# Designing a minibinder against a lysine-rich helix and its phenylalanine loop

## The target and its site

The target was a DUF4304 domain-containing protein from a Clostridiales bacterium; the sequence shown may be a single domain of it.

Target sequence: MENSNDELEIEREMKTLFAYFIERGFSYRYFYEKGGDSSCVYIYRFQRGKDFFDLREVSGGDELNFVVYANGNYQFPSLKYLYKKEFKKFSVKHLFKKPTAQEKREFFAVLLKEETKKENFFGIKL

The site combined two kinds of surface. Its helical part carried Lys84, Lys85, Lys88, Lys89, Ser91, Val92 and Lys93, and the loop beyond it held Leu95, Phe96 and Lys97. A binder therefore faced a dense patch of positive charge beside a small hydrophobic area.

The binder was a minibinder of 67 residues with three helices. Its numbers stop at 67 and the site's begin at 84, so a residue's number also tells which chain it belongs to.

Starting binder sequence: QPNIYDVVLKIVEAIIAVVADDDDDYDDDDLEELVDLAMDGAEDYFDDDELAEIKSIALMMVRRRQQ

Predicted structure:
């Protein structure tokens, strides 16, 4: 991804979409790592102290992945399983047109905001 | 030119699969919501008259399958 207006625009949108977390002291970072199979992983990280969560896009892949690091432990929660009905509605909405990367990130932001209504956010106290 | 009948069937099949895989009951408003979601994805391909026809037929078919 180029260091351009696109990166700045995405940053502004991500901070807006995840404003709930930004207001509670999380900092946003965008960066890139090599995957274990030579693929590239684009990471949208929200971090507060040692705790963070990521949205991860693998180059050449269609899926957006979710990772949490909390209390010294990595977690790989399946949002698809936790929000099965919401994922099905999302698939019906995109029956005729693939979702864009931004639409997928917006969708995850909605799910993660809903997750904040539970007792804790995967071990992170909000 | 997309065939309206093929589009209706694709919508109906997708919604029936969602309903069948979920143990919750779906009322008429739930079914209309799912049809509306599918129609959002189709808006770029059809004019308003075509979209209205597709919605009417798809909703009738999914409601009939729930009886």

In the starting model, Val7, Lys10 and Ile11 on helix 1 lay against Phe96, as did Ala42 in the loop after helix 2. Lys10 and Ala14 met Leu95, and Val18 covered part of Lys88. Acids answered the lysines: Asp21 formed salt bridges with Lys84 and Lys88, Glu33 with Lys89, and Asp44 with Lys97. Tyr26 lay on Lys85, and Leu37 on Lys89 and Lys93.

Every structure here, and every gain, loss or neutral result, is a computational estimate rather than a measurement.

## Helix 1, helix 2 and the loops that follow them

Trial 1 combined Val7Ile, Lys10Tyr and Ala38Lys. Val7 and Lys10 both contacted Phe96, Lys10 also reached Leu95, and Ala38 on helix 2 only grazed Val92 and Phe96. The set was expected to hurt badly, and the current lead, still the starting design, was kept. The variant could not be placed reliably on the target, so no new contacts can be described. One possible reason is that Lys38 added positive charge to a site already crowded with lysines.

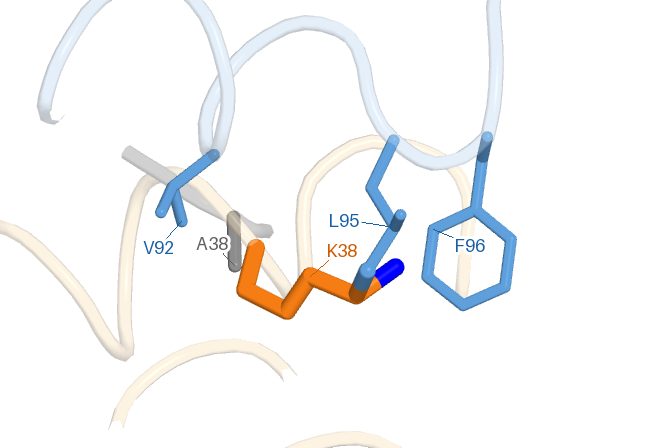
Close-up of Ala38Lys near the target's Val92, Leu95 and Phe96, with the old side chain in gray, the new one in orange and target residues in blue. These views use one predicted model apiece and draw its polar contacts as dashes; only those that persist from model to model count as bonds in the text.

Trial 2 tested Glu33Asp, Leu34Lys and Ala42Ser on the same lead. Glu33 held a salt bridge with Lys89, Leu34 lightly touched Lys89 and Val92, and Ala42 rested on Phe96. Predicted affinity fell sharply, and the lead did not change. Again the model gave no dependable placement. Leu34Lys may have contributed, since it set a positive charge close to Lys89.

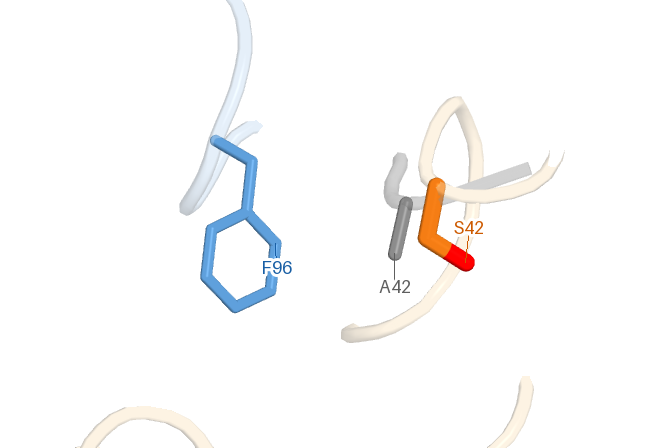
Close-up of Ala42Ser near the target's Phe96, with the variant laid onto the earlier design's pose.

Trial 3 brought together Ala14Gln, Asp21Glu and Leu34Lys. Ala14 sat on Leu95, Asp21 in the loop after helix 1 paired with Lys84 and Lys88, and Leu34 made its light contact with Lys89 and Val92. This variant ranked far worse than the lead, which stood. No trustworthy interface remained to inspect. Glutamate kept the negative charge at position 21, so lost charge there cannot be the explanation; the lysine at position 34 is again a plausible contributor.

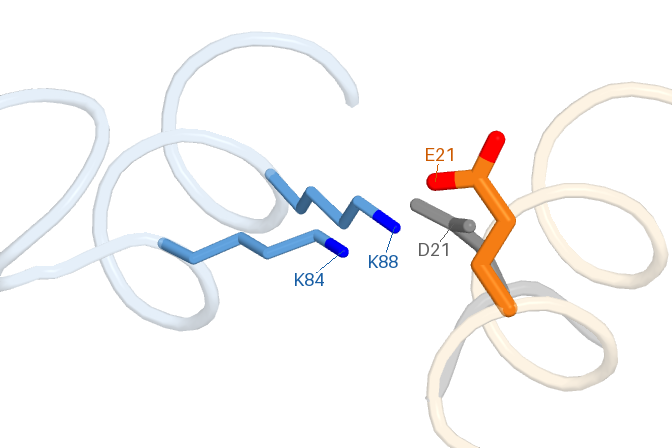
Close-up of Asp21Glu near the target's Lys84 and Lys88, with the variant laid onto the earlier design's pose.

Trial 4 consisted of Asp21Tyr, Ala38Ile and Asp44Leu. Two of the original residues were acids in salt bridges, Asp21 with Lys84 and Lys88, and Asp44 with Lys97. Ala38 had only slight contact with Val92 and Phe96. The modelled interaction became much weaker, and the substitutions were dropped. The binder's position was too uncertain to read contacts from. Losing two negative charges opposite lysines probably mattered.

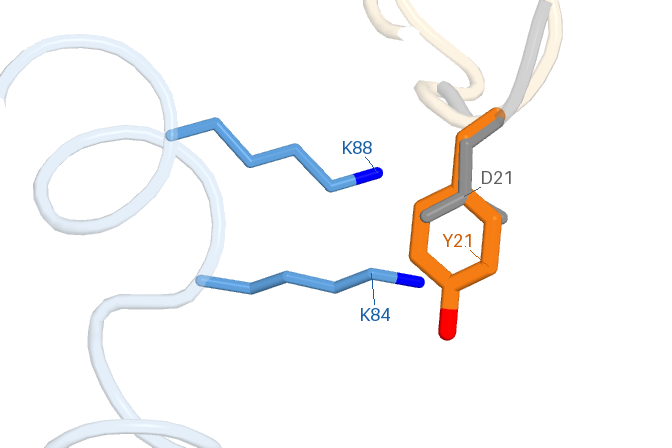
Close-up of Asp21Tyr near the target's Lys84 and Lys88, with the variant laid onto the earlier design's pose.

Trial 5 introduced Val18Glu, Ala38Leu and Ala42Leu. Val18 lay on Lys88, Ala42 lay on Phe96, and Ala38 skimmed Val92 and Phe96. Predicted affinity was far lower, leaving the lead in place. The new side chains had no confidently modelled partners. Leucine is much larger than alanine, and position 38 may have lacked room for it, though the trial cannot separate the three changes.

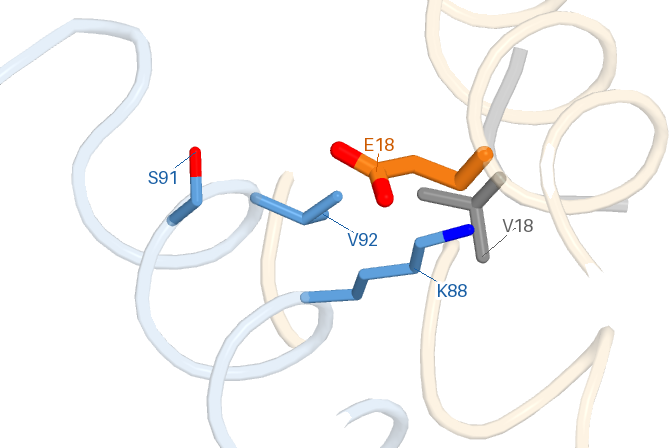
Close-up of Val18Glu near the target's Lys88, Ser91 and Val92.

Trial 6 joined Asp21Gln, Asp22Gln and Gly41Val. Asp21 supplied its salt bridges to Lys84 and Lys88, Asp22 came near Lys85, and Gly41, just after helix 2, came near Lys93 and Phe96. The set was expected to hurt severely and was not carried forward. The model settled on no clear arrangement. Glutamine is neutral, so at position 21 it could not replace the salt bridges that aspartate had made.

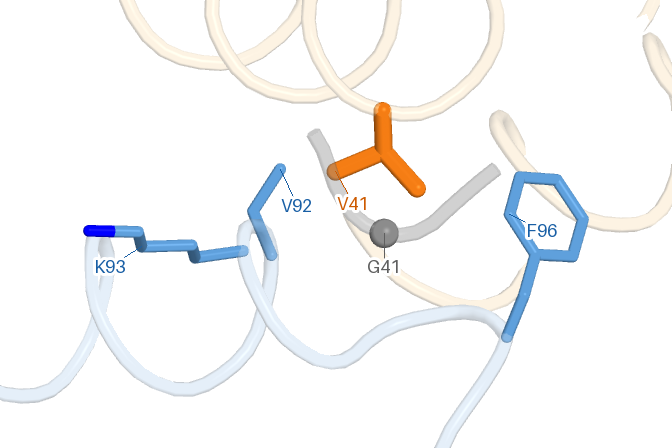
Close-up of Gly41Val near the target's Val92, Lys93 and Phe96.

## Positions 10 and 14 and the surface opposite them

Trial 7 made the substitutions Lys10Ala, Ala14Lys and Asp22Gly. Lys10 had covered Leu95 and Phe96, Ala14 had touched Leu95, and Asp22 had brushed Lys85. The variant ranked better and became the current lead. Ala10 kept its contact with Phe96. Lys14 formed a hydrogen bond to Ser91 and lay along Ser91, Val92 and Leu95, while Gly22 sat loosely by Lys84 and Lys88. Asp21 lost its salt bridge with Lys88. The broader contact made by Lys14 may account for part of the gain, but the three changes were not separated.

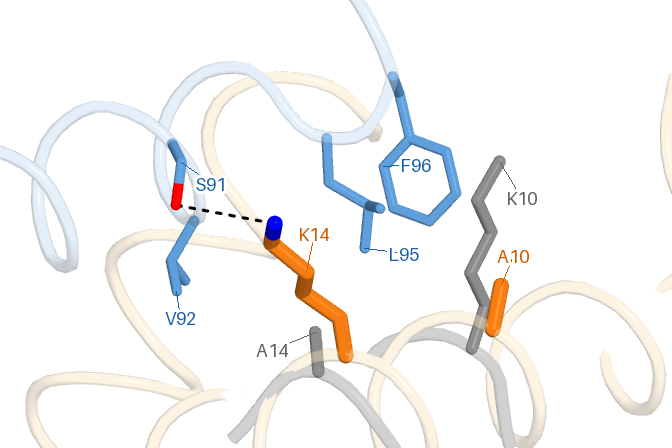
Close-up of Ala14Lys and Lys10Ala near the target's Ser91, Val92, Leu95 and Phe96.

Trial 8 applied Lys14Val, Glu33Ala and Ala42Leu to this new lead. Lys14 had its hydrogen bond to Ser91 and its contacts with Val92 and Leu95, Glu33 had its salt bridge with Lys89, and Ala42 now only skimmed Phe96. Predicted affinity fell, and the lead was retained. Val14 met only Leu95, and Ala33 met nothing lasting. Leu42 did cover Phe96, Leu37 reached Val92, and Asp24 formed a salt bridge with Lys85, but Val18 and Asp21 lost backbone hydrogen bonds to Lys88. A likely factor is that alanine cannot pair with Lys89 as glutamate did.

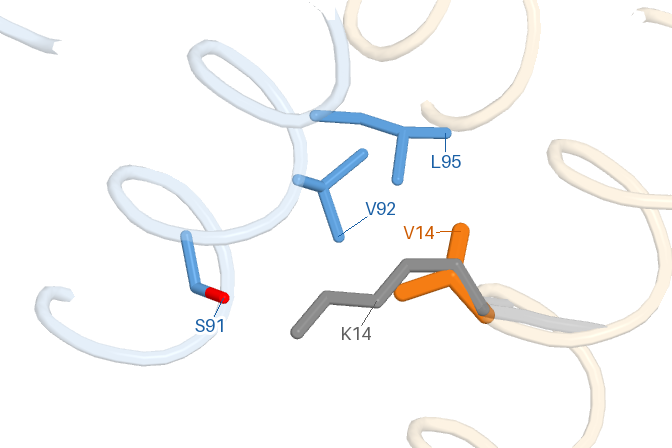
Close-up of Lys14Val near the target's Ser91, Val92 and Leu95.

Trial 9 set Asp24Asn beside Glu33Thr and Leu34Met. Asp24 came close to Lys85 and Lys88, Glu33 was paired with Lys89, and Leu34 lightly touched Lys89 and Val92. The variant ranked far worse, so nothing was adopted. Asn24 rested on Lys85 and Met34 on Lys89 and Val92, but Thr33 had no steady partner. Elsewhere, Asp21 regained a salt bridge with Lys88 and Asp25 a backbone hydrogen bond to Lys85, while Ala10 and Ile11 came away from Phe96. Giving up two acids in front of lysines is a reasonable suspect.

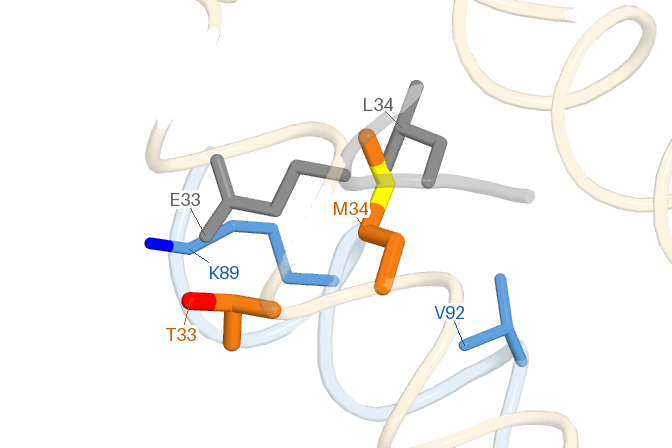
Close-up of Leu34Met and Glu33Thr near the target's Lys89 and Val92.

Trial 10 paired Ala10Asn with Lys14Gly and Ala42Val. Ala10 lay on Phe96, Lys14 held Ser91, Val92 and Leu95, and Ala42 was at the edge of Phe96. Predicted affinity was essentially unchanged, and the lead stayed. Asn10 remained against Phe96, Gly14 kept only a trace of contact with Leu95, and Val42 now sat firmly on Phe96. The added hydrophobic contact from valine may have offset what was lost at position 14.

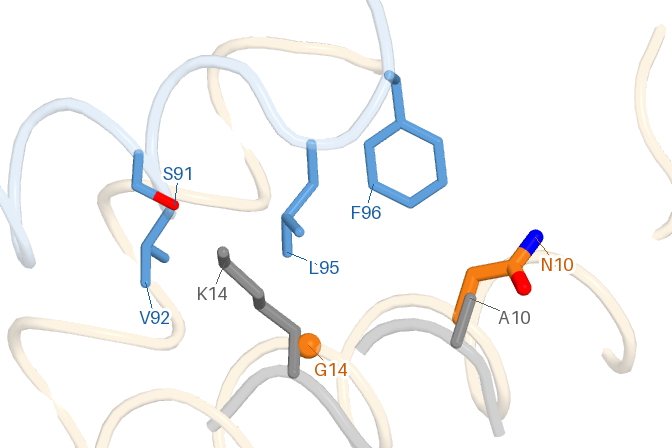
Close-up of Lys14Gly and Ala10Asn near the target's Ser91, Val92, Leu95 and Phe96.

## The N-terminal end, helix 3 and helix 2

Trial 11 changed Pro2Met near the N-terminus, and Met61Glu and Arg65Leu on helix 3. None of the original residues had a steady contact with the target. The set was predicted to be neutral, and the lead was not replaced. The new residues made no steady contact either, which fits the flat result.

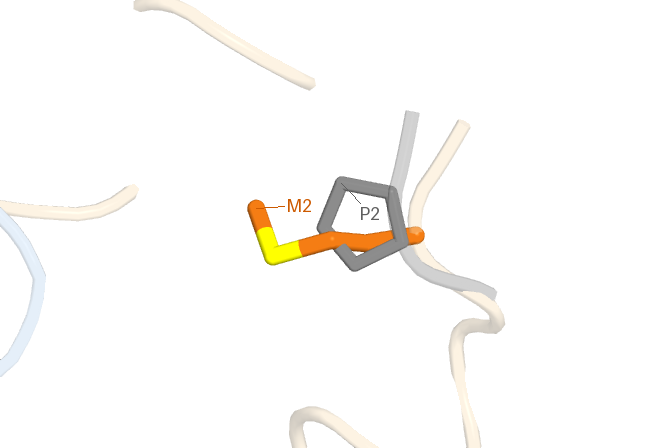
Close-up of Pro2Met, with no target residue close enough to be drawn.

Trial 12 comprised Pro2Met, Asp30Glu and Ala42Val. Pro2 and Asp30 had no lasting contact, and Ala42 barely reached Phe96. The modelled interaction grew stronger, and all three substitutions entered the current lead. Met2 and Val42 both rested on Phe96, and Glu30 formed a salt bridge with Lys85. Glutamate is longer than aspartate, which may have let it reach that lysine. The trial does not show how the benefit was shared, and Met2 had found no contact in the trial before.

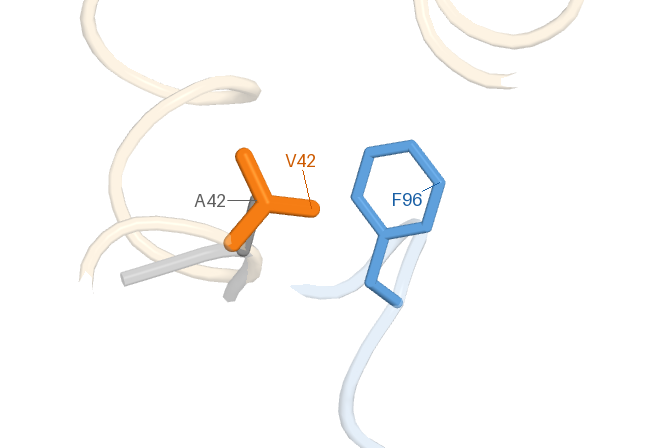
Close-up of Ala42Val near the target's Phe96.

Trial 13 placed Lys14Ile, Asp21Glu and Glu33Arg in the updated lead. Lys14 had a hydrogen bond to Ser91 and covered Val92 and Leu95, Asp21 met Lys88 partly through a backbone hydrogen bond, and Glu33 paired with Lys89. Predicted affinity dropped steeply, and the lead held. Ile14 still covered Val92 and Leu95, but Glu21 only grazed Lys88 and Arg33 had no steady contact. Val18, Asp24 and Leu34 each lost a contact as well. Arginine carries the same charge as Lys89, so repulsion probably replaced attraction at position 33.

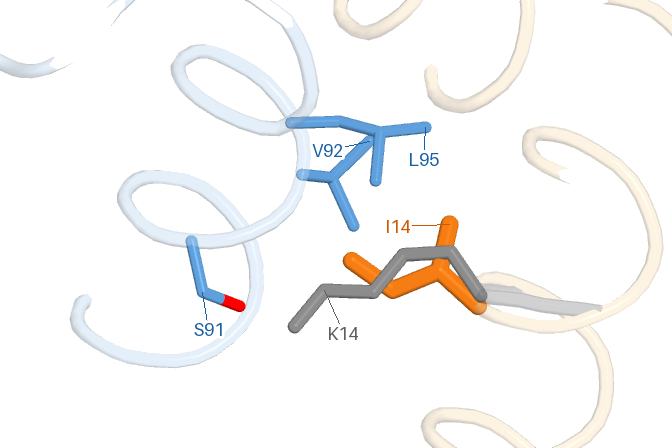
Close-up of Lys14Ile near the target's Ser91, Val92 and Leu95.

## From the acidic loop along helix 2

Trial 14 made Val18Gly, Tyr26Trp and Leu37Gln together. Val18 lay on Lys88 and Val92 and made a backbone hydrogen bond to Lys88, Tyr26 lay on Lys85, and Leu37 covered Lys89 and Lys93. The variant ranked far below the lead and was set aside. Gly18 had only a faint contact with Leu95. Trp26 moved to Lys88 and Val92, and the side chain of Gln37 formed a hydrogen bond to the backbone of Val92. Asp21 lost its contacts with Lys88, and Asp24 its contact with Lys85. Glycine has no side chain to replace valine's hydrophobic cover, which may explain part of the loss.

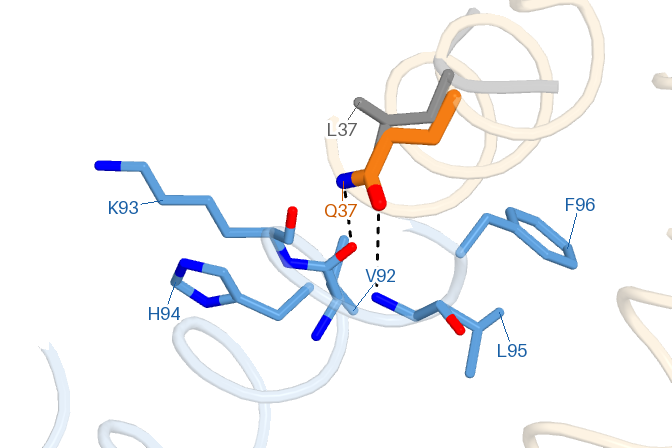
Close-up of Leu37Gln near the target's Val92, Lys93, His94, Leu95 and Phe96, with the old binder laid onto the new pose.

Trial 15 contained Asp24Ala, Glu30Asp and Ala38Asp. Asp24 rested on Lys85, Glu30 formed a salt bridge with the same lysine, and Ala38 lay at the margin of Val92, Leu95 and Phe96. The set was expected to hurt greatly, and the lead was unchanged. No reliable pose emerged, so the new contacts are unknown. Asp38 would have put a charge beside hydrophobic target residues, a plausible part of the problem.

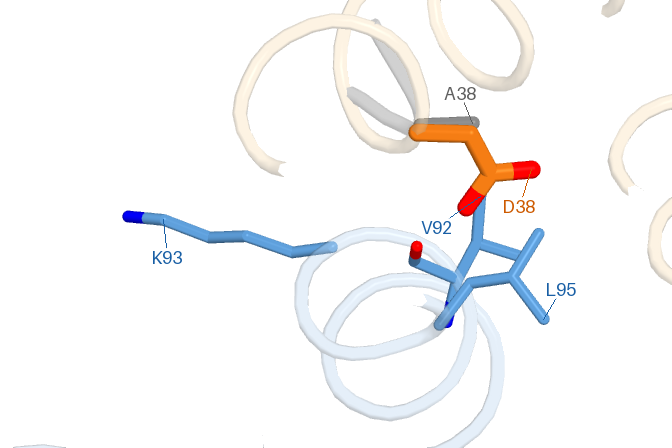
Close-up of Ala38Asp near the target's Val92, Lys93 and Leu95, with the variant laid onto the earlier design's pose.

Trial 16 used Glu30Leu, Leu37Asn and Asp40Arg. Glu30 had its salt bridge with Lys85, Leu37 covered Lys89 and Lys93, and Asp40 came near Lys93 and Lys97. Predicted affinity was much lower, and the lead remained. Leu30 merely skimmed Lys89, Asn37 kept Lys93 alone, and Arg40 had no steady contact. Tyr26 and Glu33 also lost packing against Lys85 and Lys89. Removing two acids and adding an arginine probably made the charges less favorable.

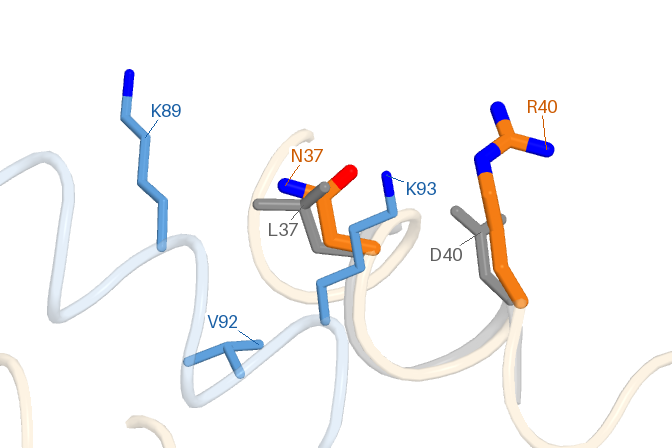
Close-up of Leu37Asn and Asp40Arg near the target's Lys89, Val92 and Lys93.

Trial 17 grouped Asp6Glu, Asp25Thr and Asp47Thr. Asp6 and Asp47 had no steady target contact, and Asp25 only brushed Lys85. The variant ranked level with the lead, which was kept. Thr25 brushed Lys85 in the same way, and the other two positions still touched nothing. Little changed at the interface, in keeping with the result.

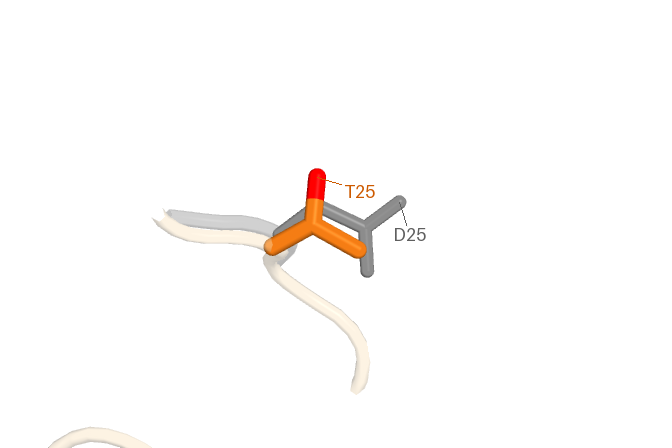
Close-up of Asp25Thr, with no target residue close enough to be drawn.

Trial 18 assembled Tyr5Asp, Tyr26Trp and Ala38Gly. Tyr5 had no steady contact, Tyr26 lay on Lys85, and Ala38 lightly touched Val92, Leu95 and Phe96. Predicted affinity rose, and the variant became the current lead. Trp26 now spread over Lys85, Lys88 and Lys89, Asp5 still touched nothing, and Gly38 stayed at the edge of Val92 and Phe96. Tryptophan's larger aromatic surface may have helped, although the same residue had appeared in the much weaker variant of Trial 14.

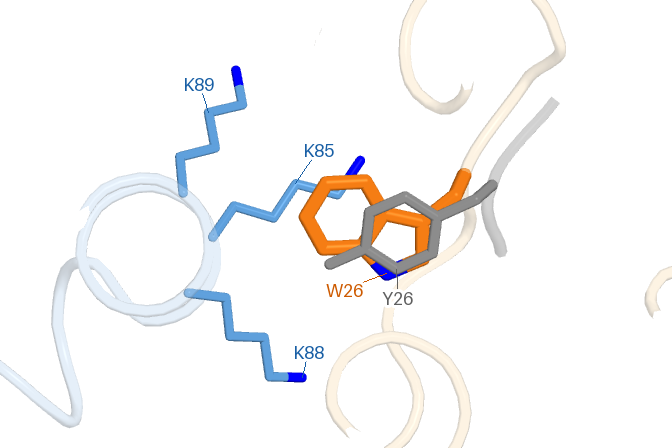
Close-up of Tyr26Trp near the target's Lys85, Lys88 and Lys89.

## The complex as a whole

The last lead was the best design overall, and it was predicted to bind far better than the starting one. It carried Pro2Met, Tyr5Asp, Lys10Ala, Ala14Lys, Asp22Gly, Tyr26Trp, Asp30Glu, Ala38Gly and Ala42Val.

Final binder sequence: QMNIDDVVLAIVEKIIAVVADGDDDWDDDELEELVDLGMDGVEDYFDDDELAEIKSIALMMVRRRQQ

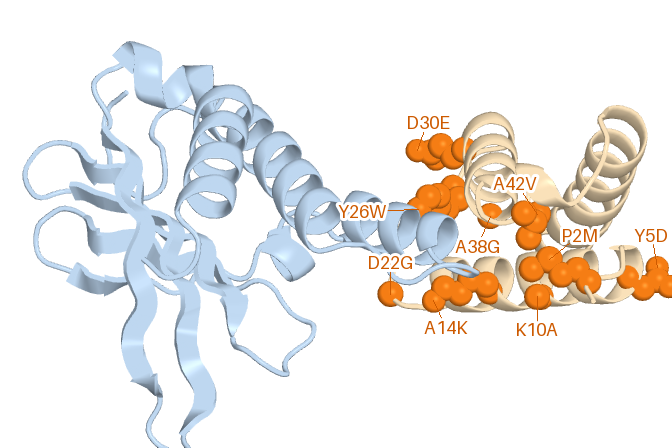
The whole final complex, with the target in pale blue, the binder in pale orange and the side chains that differ from the start shown as orange spheres.

## What this target wants from a binder

The predictions favor a binder that matches the site's two surfaces. Around Phe96, they favor compact or hydrophobic residues: Met2, Val7, Ala10, Ile11 and Val42 all rested there in the final model. Valine at position 42 appeared in one neutral and one better variant, while serine and leucine appeared only in worse ones.

Against the lysines, acids matter most. Glu33 paired with Lys89, and aspartate, alanine, threonine and arginine in its place all came with losses. Glu30 is favored over aspartate or leucine for reaching Lys85. Asp21 and Asp24 are best left alone, since every variant that changed them ranked far worse. An aromatic residue suits position 26, where tryptophan could cover several lysines, but its value depended on the rest of the design.

Between these regions, Val18, Leu34 and Leu37 provide hydrophobic cover, and no replacement tried at them came with a gain. Position 14 is less settled: lysine came with a gain, glycine with no change, and glutamine, valine and isoleucine with losses.

The predictions advise against adding positive charge at positions 33, 34, 38 and 40, and against anything larger than alanine at position 38. Because substitutions were always tested in threes, these are well-supported suspicions rather than isolated effects, and laboratory binding remains unknown.